# Side-chain replacements in a minibinder for a bacterial alpha/beta hydrolase

The starting design is a 70-residue minibinder whose helices and central loop lie against a bacterial alpha/beta hydrolase.

Target sequence: MSNKNVIIFHGTKGSPQGNWFPWLSAELLAKDYDVFMPHLPTPQNQDLETWLKISKRLPIDENTILIGHSCGATFIPHLLASLSTPIDKAILVSPFTGNIGIDEYDQLNASFVDERFENLDFSSLPSKTKELILFYGDNDPYVPIDQPLQLAKQLNVNPICIKNGGHLNSEGGYDNFPELLEKIHG

Starting binder: MSRRDLDPRSPDFDPDFKEYARDILEDGLAVDPETFFSLRQQRELAELRGDPGGYVDRLYAIAREAAARA

Predicted starting complex, target first:
């Protein structure tokens, strides 16, 4: 039996039942992964400290795969910085690095991109995971694409562009995400 | 795990997670207690509580079909 844990982090105002998360979970269950889909507090009680407190109660070890969308993707660098041992993979889908220009979202996301984010030692984060992968859609209607590109540069990874992928969410046609599943195949 | 109220095989098992939920609320974590279980554990707990079916069972049905294709 595989002992690999996969943890899927939704974004702001999201849930475990959104976007491609249920589809991915079913594919991973078919391969005997242990799948965690925490329902993180949002929009109420949404802040970095709370999401970190929840995540420290999840089983994270060297076989863990962390996958995050939007705010869940931006959260992963913070979580990686807190780890004492490296994990297997981190996959960031449509991350942001600052304000996206929508006031409600900028307020909800603020603690994830404040001075704590700016002060992360980005050059050390690749050592916290065996593989670090970043996806973005080139026509994301919410996140300016310079933000995921900036983060990819800071993390020293080649970002994977999904042409016409939008925000890589259900609105963008992503109830399934086979390109992501291919990166989990070991 | 030291929590006997979370162990399905313990005589102290609490299938409604009341003590766990209270601990989480006191920490300021307004989250669904199942957040801390894998989908497999959630299915096992639902079976022990006599409440099968729903979202997790549908995911497992899809997973069994996908495994048959491989």
């Amino acid at each position: 039996m595989s002992n690999k844990n996969v943890i899927i982090f939704h974004g702001t105002k999201g849930s475990p039942q959104g976007n491609w998360f249920p589809w991915l979970s079913a594919e991973l269950l078919a391969k005997d992964y242990d799948v965690f889909m925490p329902h993180l507090p949002t929009p109420q009680n949404q802040d970095l400290e709370t999401w970190l407190k929840i995540s420290k109660r999840l089983p994270i070890d060297e076989n863990t795969i962390l996958i995050g969308h939007s705010c869940g993707a931006t959260f992963i660098p913070h979580l990686l910085a807190s780890l004492s041992t490296p994990i297997d993979k981190a996959i960031l889908v449509s991350p942001f690095t600052g304000n996206i220009g929508i006031d409600e979202y900028d307020q909800l996301n603020a603690s994830f991109v404040d001075e704590r984010f700016e002060n992360l030692d980005f050059s050390s984060l690749p050592s916290k995971t065996k593989e670090l992968i970043l996806f973005y859609g080139d026509n994301d209607p919410y996140v300016p694409i310079d933000q995921p590109l900036q983060l990819a540069k800071q993390l020293n990874v080649n970002p994977i562009c999904i042409k016409n992928g939008g925000h890589l969410n259900s609105e963008g046609g992503y109830d399934n995400f086979p390109e992501l599943l291919e990166k989990i195949h070991g | 795990m030291s929590r006997r109220d979370l162990d399905p095989r313990s005589p102290d098992f609490d299938p409604d997670f009341k003590e766990y939920a209270r601990d989480i609320l006191e920490d300021g974590l307004a989250v669904d207690p199942e957040t801390f279980f894998s989908l497999r554990q959630q299915r096992e707990l639902a079976e022990l509580r006599g409440d099968p079916g729903g979202y997790v069972d549908r995911l497992y049905a899809i997973a069994r079909e996908a495994a048959a294709r491989a």

The binder's Ile24, Asp27 and Phe36 gather around target Arg57. Its Leu39 pairs backbones with target Val35 on a strand, Arg40 forms a salt bridge with target Asp34, and the third helix rests near target Ala26.

All structures and outcomes here are computed predictions, untested by experiment. Each candidate modifies the current lead, the best design so far. Residues belong to the binder unless marked as the target's.

## Asp27Gly, Ile62Val and Ala66Phe

These replacements reduce predicted engagement relative to the starting design, leaving no reliable pose. Glycine removes the first helix's salt bridge to target Arg57, while valine shortens a third-helix side chain touching target Ala26 and phenylalanine adds bulk nearby. Any could contribute.

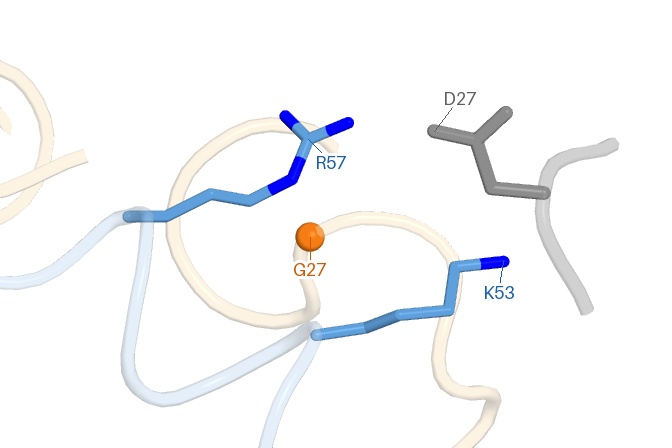
Asp27Gly overlaid on the earlier pose near target Lys53 and Arg57, with the old side chain gray, the new orange and target residues blue. Throughout, dashed lines are the polar contacts of just the one model drawn; only those that persist from model to model count as bonds in the text.

## Phe37Leu and Gln42Arg

According to the prediction, this variant binds better, and it becomes the current lead. Leu37 in the loop only grazes target Phe36, as phenylalanine did, and Arg42 in the second helix newly brushes target Met37. The binder shifts, losing Asp27's salt bridge while Ser38 and Arg40 gain hydrogen bonds to target Asp34. The benefit may lie in this repositioning.

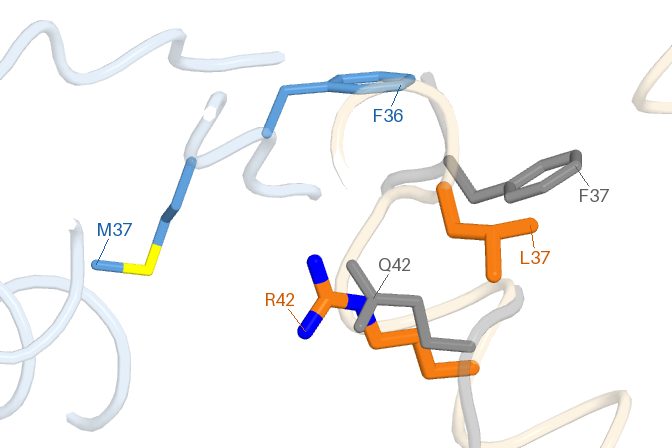
Phe37Leu and Gln42Arg beside target Phe36 and Met37.

## Leu29Tyr, Arg42Met and Arg69Leu

When these are introduced, modelled binding weakens greatly and the pose becomes uncertain. In the lead, Leu29 lies against target Ile54 and Arg57, where tyrosine may be too bulky. Leucine at 69 also cannot reproduce arginine's side-chain hydrogen bonding near the target Arg57 backbone.

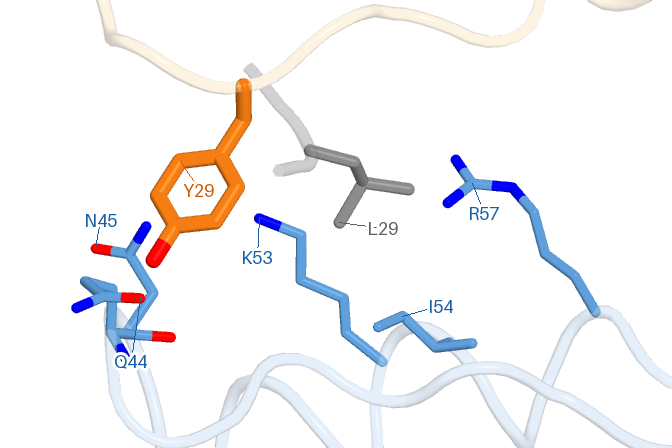
Leu29Tyr overlaid on the earlier pose near target Lys53, Ile54 and Arg57.

## Ala30Asn, Val31His and Ala66Lys

This candidate performs worse in the model despite new contacts. His31 in the loop hydrogen-bonds to the target His39 backbone, and Lys66 pairs with target Glu27. However, Asn30 loses alanine's contact with target Asn45, and the shifted binder gives up hydrogen bonds to target Asp34, which may outweigh the gains.

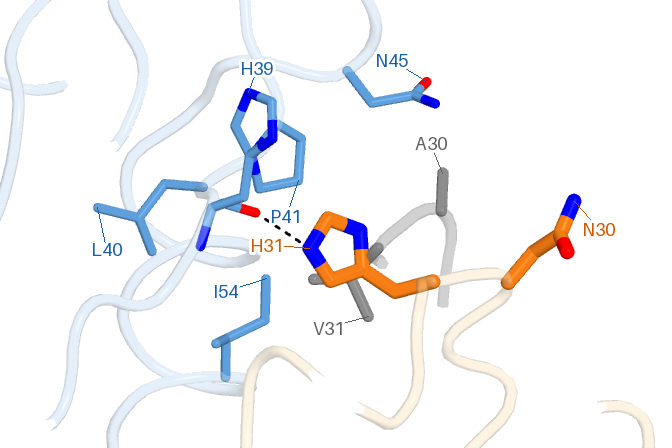
Val31His and Ala30Asn near target His39, Pro41, Asn45 and Ile54.

## Arg69Glu and Ala70Leu

With these C-terminal replacements, much predicted affinity is lost, and no dependable pose emerges. Arg69 lies along target Arg57, Leu58 and Pro59, donating a hydrogen bond that glutamate cannot. Leucine enlarges a residue that only skims target Lys56.

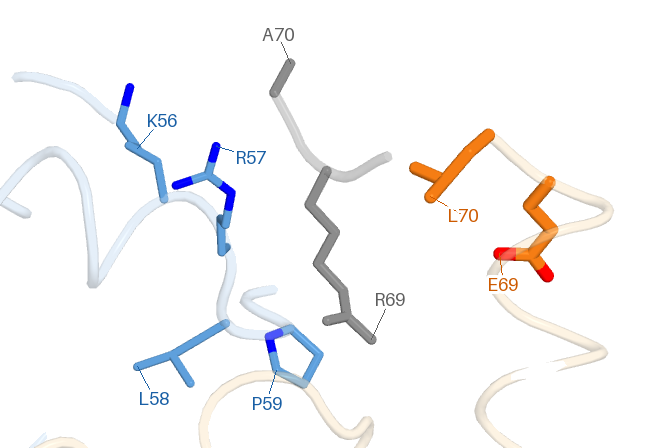
Arg69Glu and Ala70Leu overlaid on the earlier pose near target Lys56 through Pro59.

## Pro15Ser, Arg69Glu and Ala70Leu

Here the replacements raise predicted binding, and all carry forward. None touches the target steadily. In a shifted pose, Arg3 meets target Phe36 and Pro59, and Tyr20 hydrogen-bonds to the target Arg57 backbone. Only Pro15Ser separates this candidate from the previous one, so it presumably acts indirectly, perhaps by relaxing the first helix.

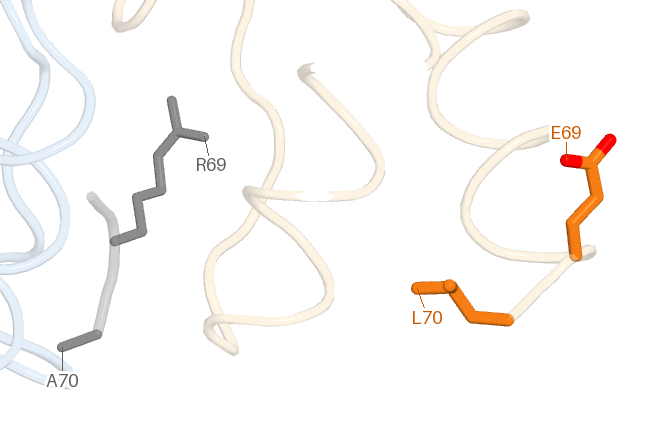
Arg69Glu and Ala70Leu, with the old binder overlaid on the new pose and no target residue close enough to draw.

## Asp32His and Leu39Gln

Computed engagement falls sharply with this pair, and the placement is unreliable. Asp32 only grazes target His39, but Leu39, in the second helix, nestles against target Leu29 and Val35. Polar glutamine probably suits that hydrophobic patch poorly.

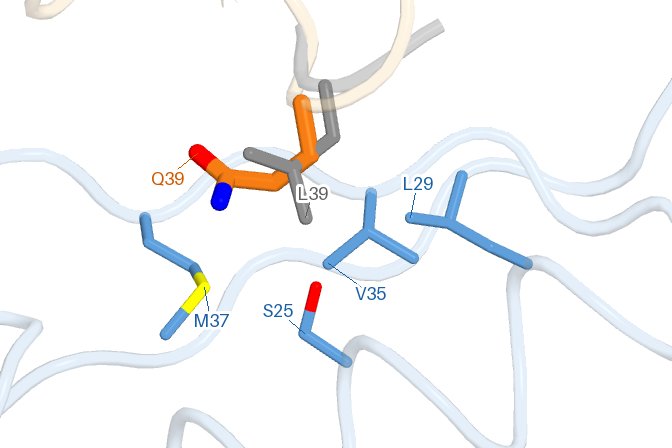
Leu39Gln near target Leu29, Val35 and Met37.

## Arg4Leu and Phe36Lys

The prediction has this variant binding far worse, without a settled pose. Leucine removes Arg4's salt bridge to target Asp61. Lysine replaces a ring resting on target Ile54 and Arg57 with a positive charge, which that arginine likely repels.

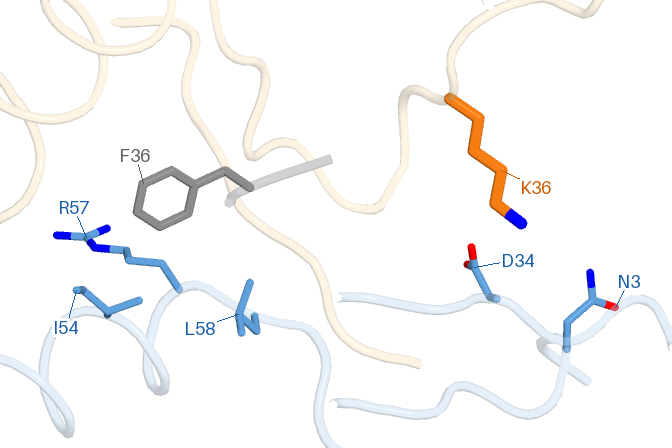
Phe36Lys overlaid on the earlier pose near target Ile54, Arg57 and Leu58.

## Tyr20Glu, Glu34Trp and Arg40Lys

Introducing these weakens predicted binding. Glu20 trades tyrosine's hydrogen bond for a salt bridge with target Arg57, Lys40 moves its charge pairing from target Asp34 to Asp32, and Trp34 finds no steady partner. These contacts do not clearly explain the decline.

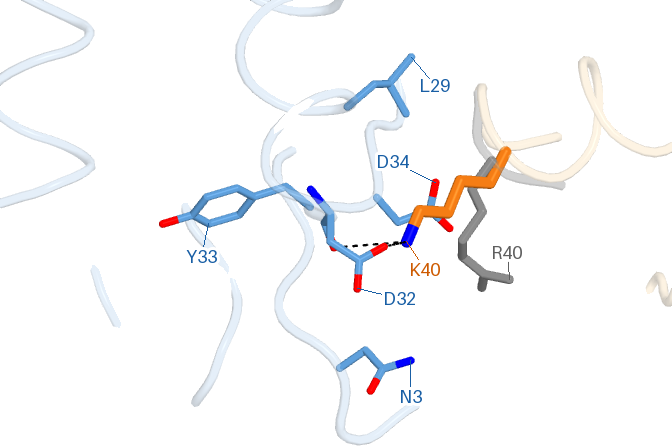
Arg40Lys near target Leu29, Asp32 and Asp34.

## Arg3Leu and Phe36Tyr

This candidate performs on par with the current lead in the model and is not adopted. Tyr36 keeps phenylalanine's contacts with target Ile54 and Arg57, suggesting that either ring serves. Leu3 lets go of target Phe36 and Pro59 at no evident cost.

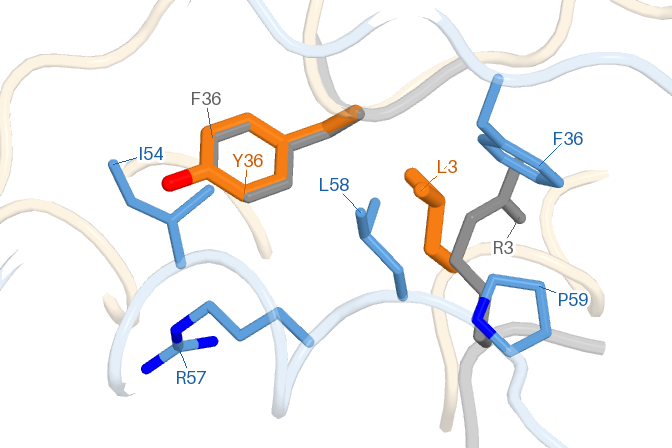
Phe36Tyr and Arg3Leu near target Phe36, Ile54, Arg57 and Pro59.

## Arg4Ser and Phe36Trp

As a result of this pair, predicted affinity is gained, and both replacements are kept. The larger indole retains target Ile54 and Arg57 and also reaches target Leu58. That wider coverage may help, although Ser4 arrives with it, giving up the salt bridge to target Asp61.

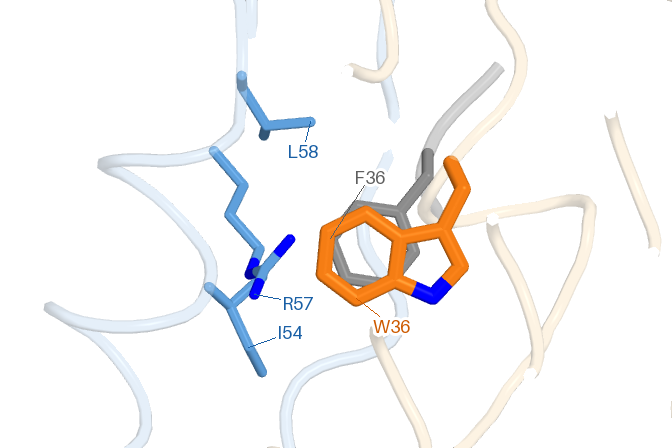
Phe36Trp against target Ile54, Arg57 and Leu58.

## Ser4Arg, Glu26Arg and Tyr60Arg

Here the arginines lower modelled binding. Arg4 merely brushes target Pro59, and helix positions 26 and 60 have no steady partner before or after. Direct contacts explain little, though the added positive charge may be unwelcome near target Lys53 and Arg57.

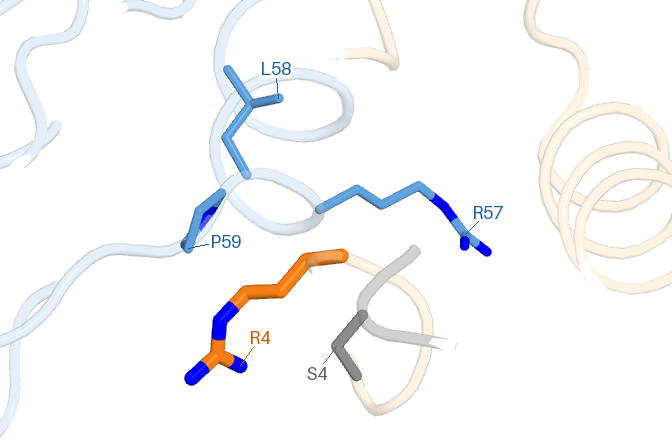
Ser4Arg near target Arg57, Leu58 and Pro59.

## Asp27Leu, Leu37Gly and Arg43Asp

Predicted engagement is much reduced by this set, with no trustworthy pose. In the lead, Asp27 forms salt bridges with target Lys53 and Arg57, which leucine cannot do. Glycine may also loosen the loop, and aspartate is short for Arg43's contact with target Leu29.

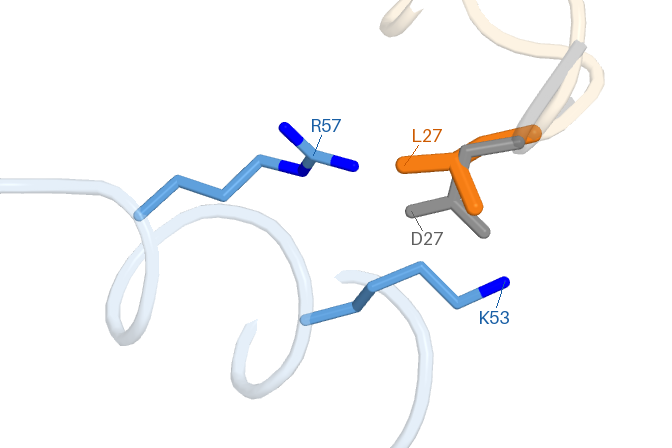
Asp27Leu overlaid on the earlier pose near target Lys53 and Arg57.

## Ser38His and Leu39Phe

According to the model, this variant binds far worse and its position is uncertain. Ser38 hydrogen-bonds to target Asp34, while Leu39 fits among target Leu29, Val35 and Met37. Rings at these positions may crowd the strand and disturb backbone pairing.

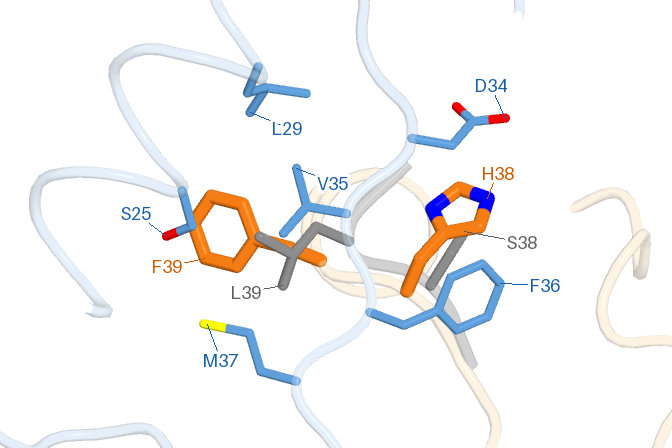
Leu39Phe and Ser38His near target Leu29 and Asp34 through Met37.

## Glu34Asp and Arg40Met

When these enter the lead, predicted binding drops steeply and no pose is convincing. Aspartate shortens a lightly engaged loop residue. Methionine seems the larger change, since it cannot supply Arg40's salt bridge to target Asp32 or its hydrogen bonds to the target Asp32 and Tyr33 backbone.

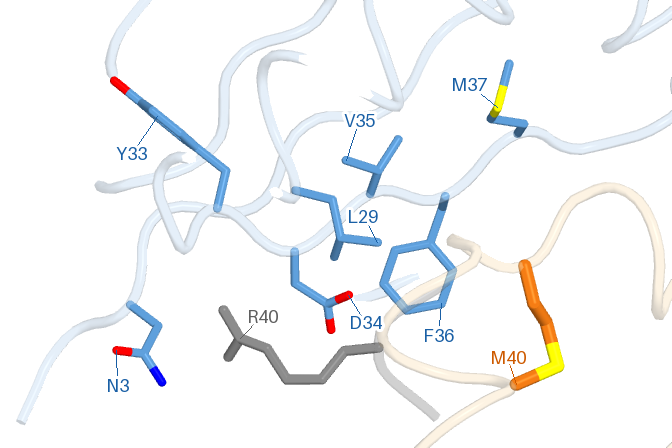
Arg40Met overlaid on the earlier pose near target Tyr33, Asp34 and Val35.

## Ser15Arg and Trp36Phe

This variant performs about as well as the current lead in the prediction, so the lead stays. Position 15 remains without a steady partner. Phe36 holds target Ile54 and Arg57 but loses target Leu58, suggesting that tryptophan's extra reach is not essential.

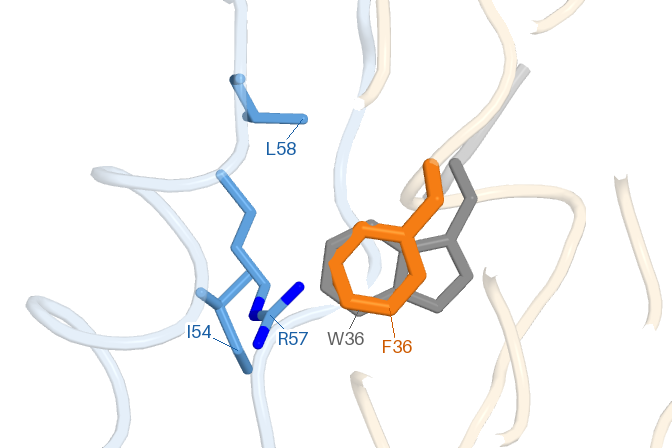
Trp36Phe against target Ile54, Arg57 and Leu58.

## Ile24Val and Glu34Arg

With this pair, a large share of predicted affinity is lost, along with any reliable pose. Valine trims the first-helix side chain resting on target Arg57. Arginine reverses a charge lying lightly against target Gln17, Met37 and His39. Their effects cannot be separated.

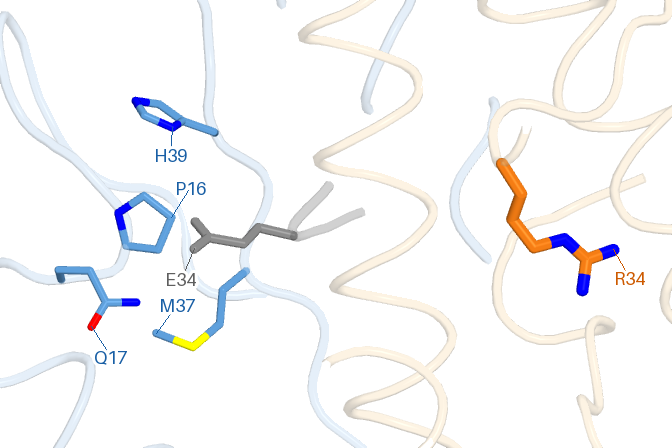
Glu34Arg overlaid on the earlier pose near target Pro16, Gln17, Met37 and His39.

## Arg3Pro and Asp27Asn

Here the replacements lower predicted binding, and neither is kept. Pro3 extends the tail's contact to target Arg57 and Leu58. Neutral Asn27 hydrogen-bonds to target Arg57 but forfeits the salt bridges to it and target Lys53, a plausible cost. Ser38 also loses its hydrogen bond to target Asp34.

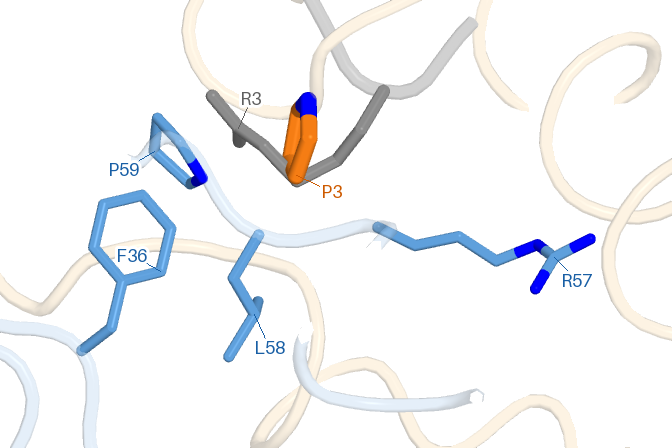
Arg3Pro near target Phe36, Arg57, Leu58 and Pro59.

## What the target asks of a binder

The best design carries Arg4Ser, Pro15Ser, Phe36Trp, Phe37Leu, Gln42Arg, Arg69Glu and Ala70Leu. It is predicted to bind far better than the start, with a confidently modelled interface.

Final binder: MSRSDLDPRSPDFDSDFKEYARDILEDGLAVDPETWLSLRQRRELAELRGDPGGYVDRLYAIAREAAAEL

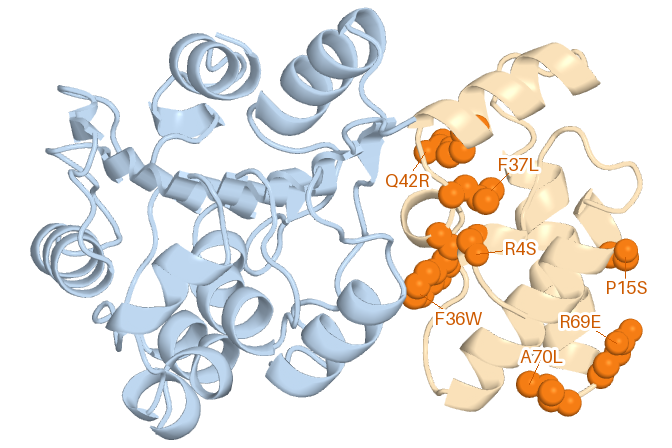
The final complex, with the target pale blue, the binder pale orange and side chains that differ from the start as orange spheres.

Around target Lys53, Ile54 and Arg57, the predictions favor an acidic residue at binder position 27, aliphatic side chains at 24 and 29, and an aromatic ring at 36, where phenylalanine, tyrosine and tryptophan all appear workable.

Along the target's strand and adjoining loops, they favor a small hydrogen-bonding serine at 38, leucine at 39, and arginine at 40 facing target Asp32 and Asp34. Thr35 and Arg43 extend this surface by contacting target Pro38 and Leu29, respectively.

The predictions disfavor removing the charge at 27 or 40, putting lysine at 36, making 39 polar or aromatic, and changing Glu34. Because the replacements come in groups, these preferences remain inferences.